Engineer: The target is an HTH cro/C1-type domain-containing protein from Desulfuromonadales, possibly just one domain of it: MTLGKRIRQVRGNRKISAFIEGYGICPNTLMNYEADRRRPDAAFLMRLCEREGVEPNWLLGFKDAGDESVTYKRHVLEMVAAETARRATFQVGPKMGKLLTLAYERAVMTNAGRRQVEEIVRDLLEFLDGCESEELERPESLDDPLSQIAC

The starting design is a 67-residue minibinder: SEEEKELIEWFKKYFGDPEMTDFLKELLKRPKVSEKAIEMYRRVKDDDDGRMDFYDLLEDLKAILNN

Modelled complex:
Amino acid sequence: MTLGKRIRQVRGNRKISAFIEGYGICPNTLMNYEADRRRPDAAFLMRLCEREGVEPNWLLGFKDAGDESVTYKRHVLEMVAAETARRATFQVGPKMGKLLTLAYERAVMTNAGRRQVEEIVRDLLEFLDGCESEELERPESLDDPLSQIAC
Amino acid sequence: SEEEKELIEWFKKYFGDPEMTDFLKELLKRPKVSEKAIEMYRRVKDDDDGRMDFYDLLEDLKAILNN
């Protein structure tokens, strides 16, 4: 688990705007920390540990890096599976297993309640349905070859 | 497609992630995906948490679609 994912887990279900108060960073900076696109400086990490009571060795990945990844939350998996079953039209197979796994991990990481789980699953399935519907080649463009025949 | 360009520039502005930006561009080539992406963009473009949720969605989609 990366430093950005650990920071995201510390924030949990709190809003970015509320979480960053007193850190002296803007929302975009926190988003890039959580996405592993920008390295947090030591001052930020120290304040994070102080304010959140997070053990520095855990945050930096020196301690118990695997323990949190093995914690199983039955109620979260049941919510994800129920919402997936409710919304899935078909396409059971390897992608379904990945979807369930990633939705579960996201929900645990963000400390998601039922509404957030519904949103995570809805968004994933709607985009996947759009991707799979478009595997059937788009009709030939009438105006602009920009979309290309094979697209 | 003007709104697609706006979405891409918005994503690049907040996330300096060329690989994920390229993935987003590939997704937008599909009209149904583009339509859904634009709808989500309109909902979340002024919301910091929504921006992060959008990135999270793309990350998970990329993991599902790429093996």

How does it sit?

Analyst: Its fourth helix runs from the target's Arg11 and Met31, past Arg106, to a hydrophobic patch around Leu124 and Leu128. Its third helix lies against the target's Phe127. Every structure and binding outcome here is computed, and none is measured.

Engineer: The binder's loop residue Arg30 touches the target's Glu134 and hydrogen-bonds to the Cys131 backbone, while Asp56, in helix four, pairs with the target's Arg106. Should I prioritize Arg30Tyr/Asp56Glu?

Analyst: Yes, predicted binding rises, and this becomes the parent sequence. Tyr30 keeps only the Glu134 contact, but Glu56 forms salt bridges with the target's Arg8 and Arg106. The longer reach may help, though this mutant cannot separate the changes.

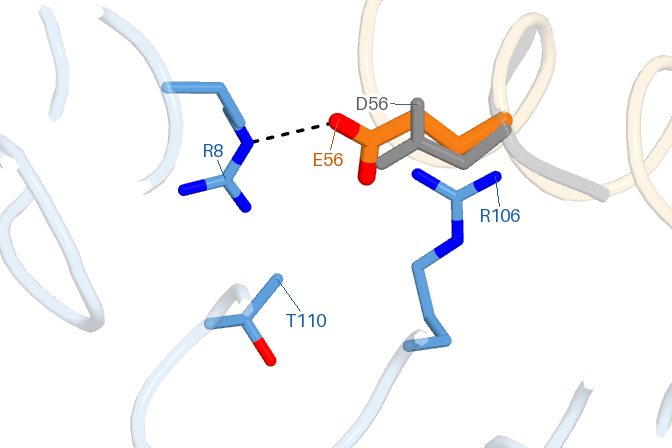
Asp56Glu near the target's Arg8 and Arg106, with the old side chain gray, the new one orange and target residues blue. In every panel, a dashed line is a polar contact in that particular model; the discussion ignores those that don't recur across predictions.

Engineer: Would Glu56Tyr, replacing that link between the arginines, make the binder better?

Analyst: Probably not; predicted binding looks about unchanged, so Glu56 stays. Tyrosine hydrogen-bonds to the target's Arg8 and rests against Arg106 and Met109, perhaps offsetting the lost salt bridges.

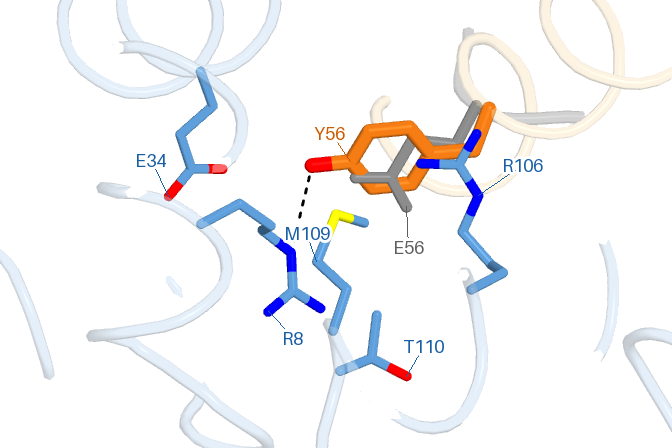
Glu56Tyr with the target's Arg8, Arg106 and Met109.

Engineer: Our Pro31, in helix three, touches the target's Glu134. Our Asp49, in helix four, pairs with its Arg11 and hydrogen-bonds to its Ile16 backbone. With Pro31Asn/Asp49Glu, would binding suffer?

Analyst: Yes, badly in the prediction, which finds no reliable placement. Proline's rigidity or aspartate's short reach could be what matters.

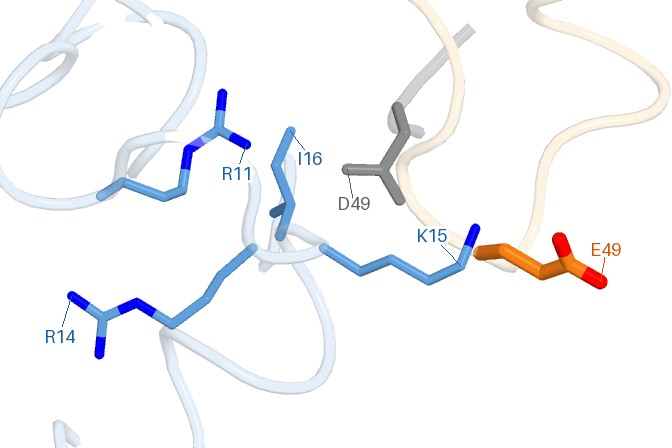
Asp49Glu laid onto the parent's pose, near the target's Arg11, Lys15 and Ile16.

Engineer: Our Ala37, in helix three, meets the target's Phe127. Our Ile64, late in helix four, nestles among its Lys95, Lys98, Leu99, Leu102 and Leu128. Should Ala37Met/Ile64Glu enter affinity maturation?

Analyst: No; it seems to undermine predicted binding severely, leaving the docking uncertain. Burying a charge among leucines is probably costly, though methionine may contribute.

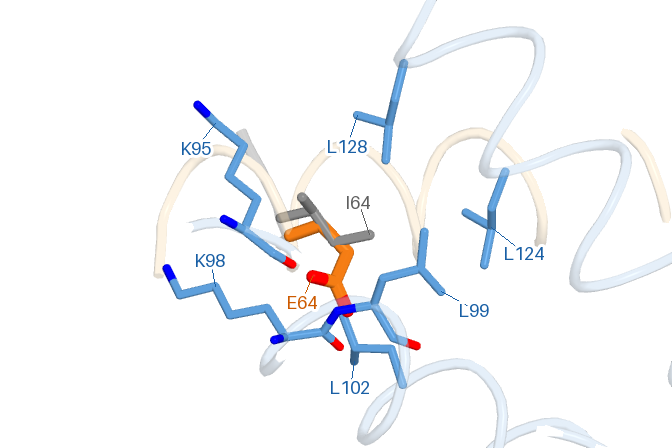
Ile64Glu laid onto the parent's pose, among the target's Leu99, Leu102 and Leu128.

Engineer: Glu56Ala trims the side chain spanning the target's Arg8 and Arg106. Is that stronger or weaker than the parent sequence?

Analyst: Weaker, as modelled. Alanine still touches Arg106 but loses Arg8 and the salt bridges, apparently with nothing to compensate.

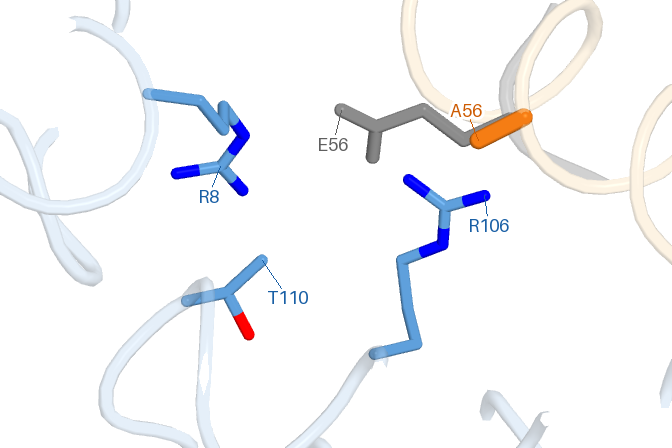
Glu56Ala beside the target's Arg8 and Arg106.

Engineer: In helix three, our Lys32 lies against the target's Glu134, with a backbone hydrogen bond, and Ala37 meets its Phe127. Should I prioritize Lys32Arg/Ala37Met?

Analyst: No, predicted binding falls sharply. Both new residues keep those partners, while our Pro31 slips off Glu134 and Glu56 packs less against the target's Arg8. Such small shifts don't explain the drop.

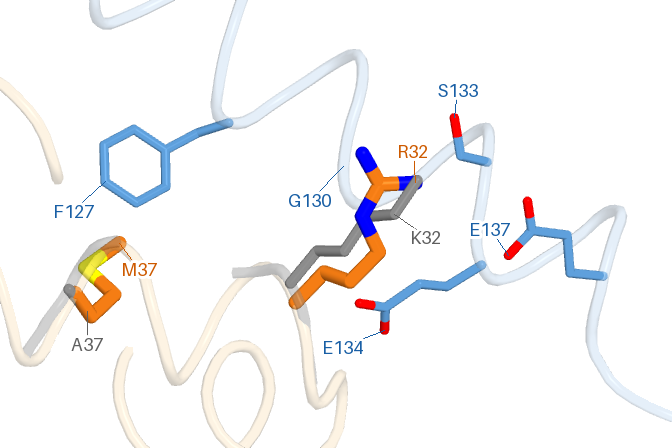
Lys32Arg/Ala37Met with the target's Phe127 and Glu134.

Engineer: Beside the arginine-bridging Glu56, our Leu57 contacts the target's Asp123, Leu124 and Phe127. Would Glu56Leu/Leu57Tyr make the binder better?

Analyst: Probably not; it looks far worse, with no dependable complex predicted. Leucine cannot hydrogen-bond to the arginines, and tyrosine's rigid ring may fit poorly.

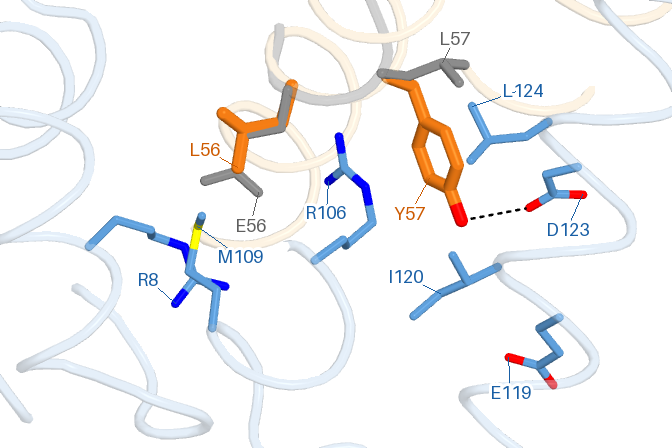
Glu56Leu/Leu57Tyr near the target's Arg8, Arg106, Asp123 and Leu124.

Engineer: In helix four, our Met52 rests on the target's Met31 and Glu34, and Asp60 pairs with its Arg106. Would binding suffer with Met52Arg/Asp60Glu?

Analyst: Yes, the predicted loss is large. Arg52 gains a salt bridge to Glu34 but approaches the target's Arg8 and Arg11, which probably repel it. Glu60 keeps Arg106, while our Glu59 loses its bridge there. Either change could be responsible.

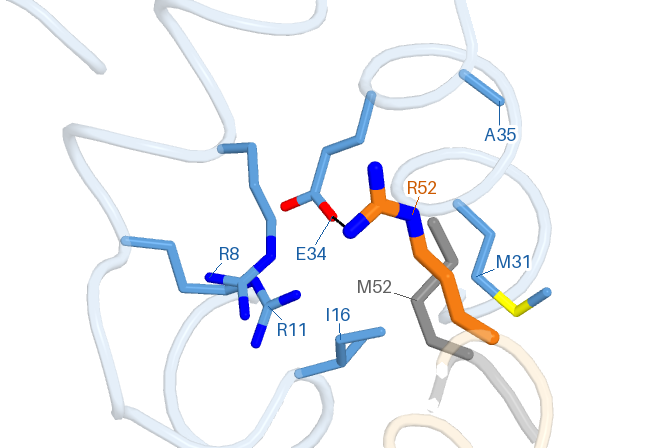
Met52Arg among the target's Arg8, Arg11, Met31 and Glu34.

Engineer: Our Met40, in helix three, only grazes the target's Asp123, while Leu57 contacts that residue, Leu124 and Phe127. Should Met40Lys/Leu57Thr enter affinity maturation?

Analyst: Yes; it seems to boost predicted binding and becomes the parent sequence. Lys40 forms a salt bridge with Asp123 and lies against Phe127, whereas Thr57 retains only Phe127. The new charge pair plausibly helps, but neither change is isolated.

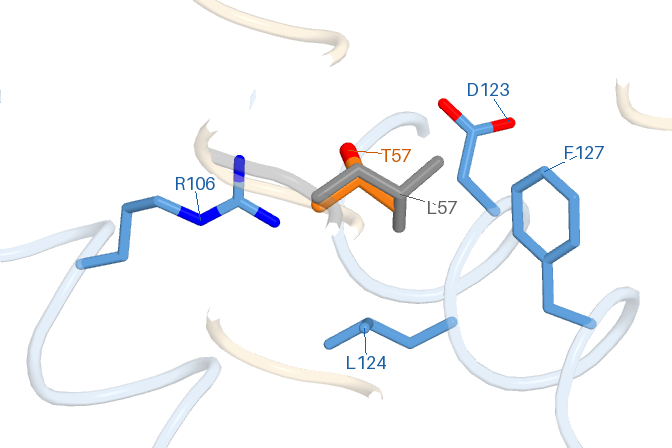
Leu57Thr beside the target's Asp123, Leu124 and Phe127.

Engineer: Our Pro31 now brushes the target's Glu134 and Arg138, and Lys32 holds its Glu134 and pairs with its Glu137. Is Pro31Glu/Lys32Gln stronger or weaker?

Analyst: Much weaker by prediction, with no trustworthy pose. Adding an acid and removing a base probably suits this glutamate-rich stretch poorly, and losing proline may also matter.

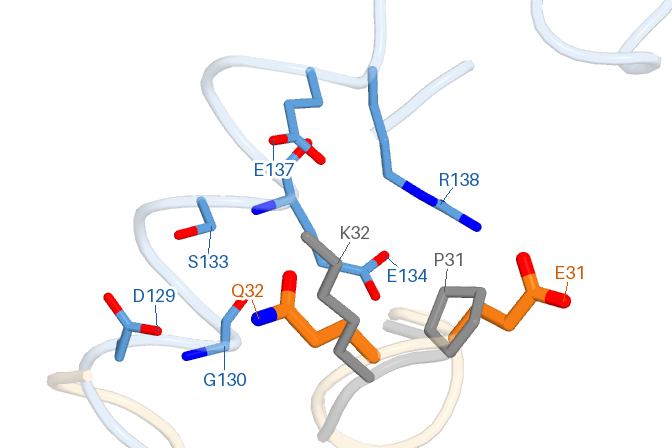
Pro31Glu/Lys32Gln laid onto the parent's pose, near the target's Glu134, Glu137 and Arg138.

Engineer: Should I prioritize Ala37Gly, removing the methyl group that touches the target's Phe127?

Analyst: No, predicted binding falls steeply, and the binder finds no clear seat. Glycine probably sacrifices a snug contact and loosens the helix.

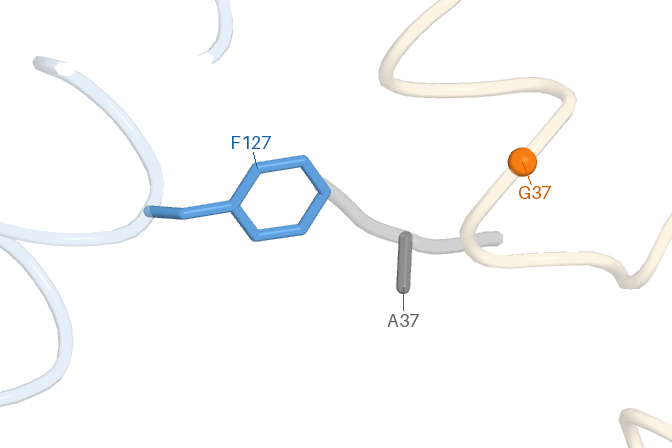
Ala37Gly laid onto the parent's pose, opposite the target's Phe127.

Engineer: Would Ile64Trp, enlarging the residue tucked among the target's Leu99, Leu102 and Leu128, make the binder better?

Analyst: Probably not; the prediction looks far worse. Tryptophan loses Leu99, though it reaches the target's Glu132 and makes a backbone hydrogen bond to its Lys98. The ring may be too bulky to settle in.

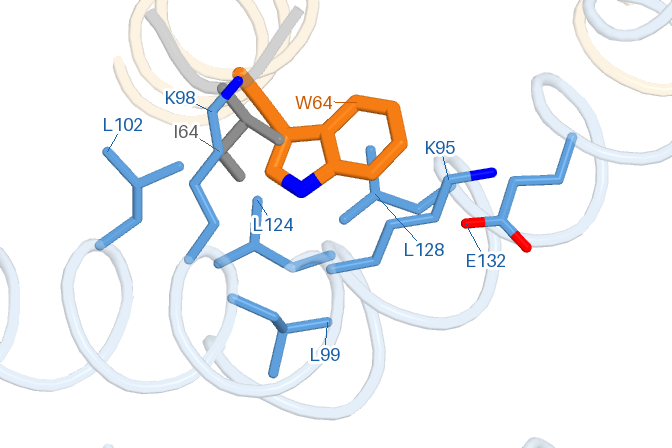
Ile64Trp among the target's Lys98, Leu99, Leu102, Leu128 and Glu132.

Engineer: Our Thr57 touches just the target's Phe127. With Thr57Arg, would binding suffer?

Analyst: No, it is predicted to improve, making this the parent sequence. Arginine lies along the target's Ile120, Asp123 and Leu124, and our Ile64 also picks up Leu124. Its long, flexible chain seems to cover enough surface to outweigh the like charge of the target's nearby Arg106.

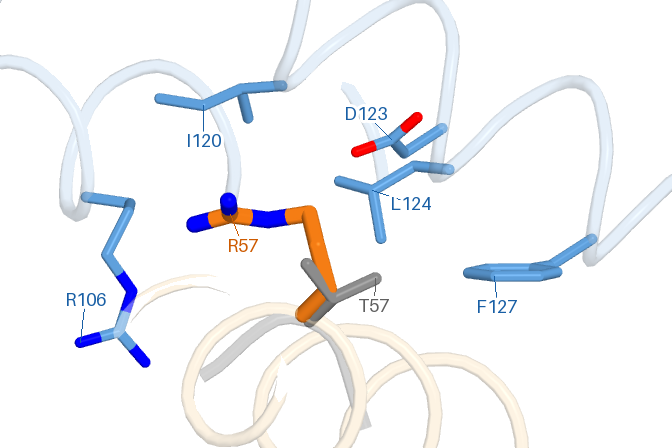
Thr57Arg with the target's Arg106, Ile120, Asp123 and Leu124.

Engineer: Our Arg43, in helix three, pairs with the target's Asp123 but sits near its Arg122. Should Arg43Val enter affinity maturation?

Analyst: No; expected binding drops heavily, without a credible pose. The salt bridge may be worth more than the repulsion costs, and valine also suits helices poorly.

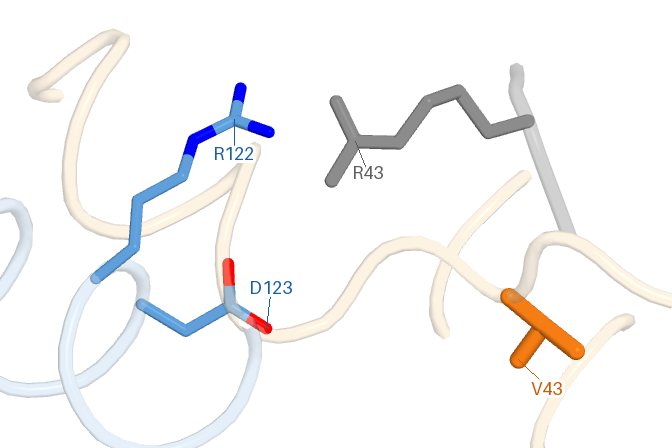
Arg43Val laid onto the parent's pose, near the target's Arg122 and Asp123.

Engineer: Our Val33, in helix three, sits against the target's Gly130 and Cys131, while Asp60 pairs with its Arg106 and touches its Leu124. Is Val33Met/Asp60Glu stronger or weaker?

Analyst: Far weaker in the model, which cannot place it reliably. Both side chains lengthen, so either might crowd a close fit.

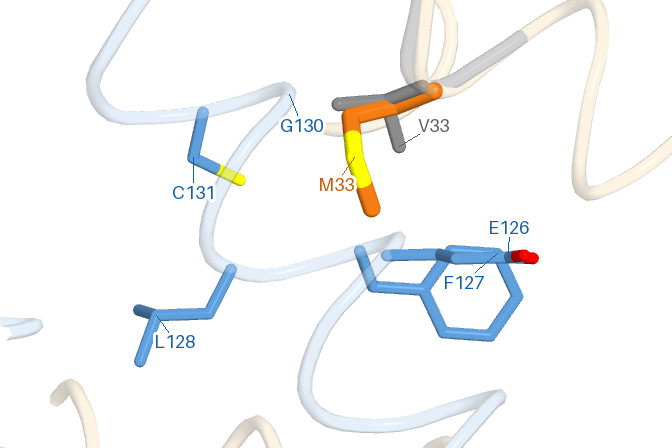
Val33Met laid onto the parent's pose, near the target's Gly130 and Cys131.

Engineer: Glu56 still bridges the target's Arg8 and Arg106. Should I prioritize Glu56Asp, restoring the original residue?

Analyst: No, predicted binding falls. Aspartate keeps Arg106 but misses Arg8. With the charge unchanged, this points to reach, and supports a role for Glu56 in the first mutant's gain.

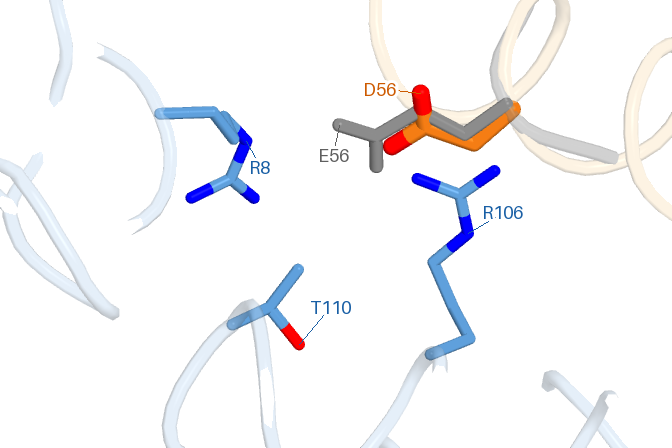
Glu56Asp beside the target's Arg8 and Arg106.

Engineer: Our Val33 meets the target's Gly130 and Cys131, and Arg51, in helix four, skims its Met31. Would Val33Ile/Arg51Tyr make the binder better?

Analyst: Probably not; it looks much worse, and no convincing arrangement is predicted. Extra bulk at position 33 is again a suspect, but tyrosine's share is unknown.

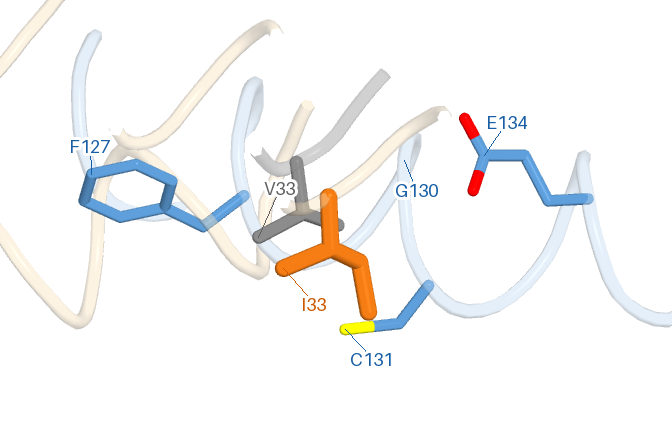
Val33Ile laid onto the parent's pose, near the target's Phe127, Gly130 and Cys131.

Engineer: Which design comes out best overall?

Analyst: The one carrying Arg30Tyr/Met40Lys/Asp56Glu/Leu57Arg, predicted to bind far better than the start, with a confidently modelled interface: SEEEKELIEWFKKYFGDPEMTDFLKELLKYPKVSEKAIEKYRRVKDDDDGRMDFYERLEDLKAILNN

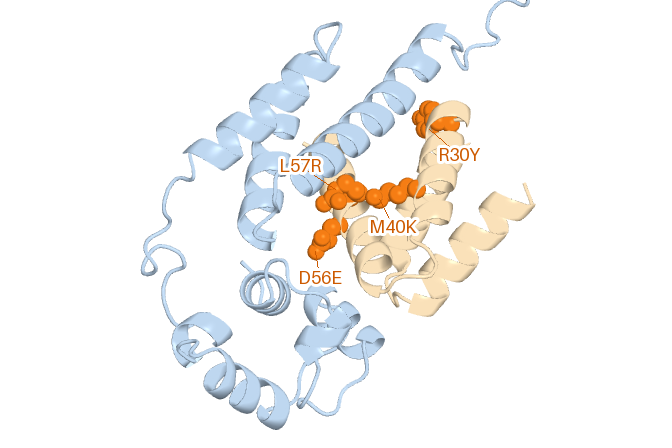
The final complex, with the target pale blue, the binder pale orange and side chains that differ from the start as orange spheres.

Engineer: So what does this target want from a binder?

Analyst: In helix four, the predictions favor acids facing the target's basic residues. Binder position 56 needs enough reach to engage both Arg8 and Arg106, with glutamate and tyrosine about equal, and Asp49, Glu59 and Asp60 supply further salt bridges. Around the target's Asp123, they favor long, basic binder side chains: Arg43, Arg57 and possibly Lys40. The hydrophobic contacts seem to need a close fit, with our Ala37 against the target's Phe127 and our Ile64 among its leucines.

They disfavor glycine at binder position 37, tryptophan at 64, valine at 43, and short side chains at 56. With less certainty, since these changes come in pairs, they also argue against enlarging our Val33 or Ala37, replacing Pro31 or Lys32, lengthening Asp49 or Asp60, or putting charge at 52 or 64.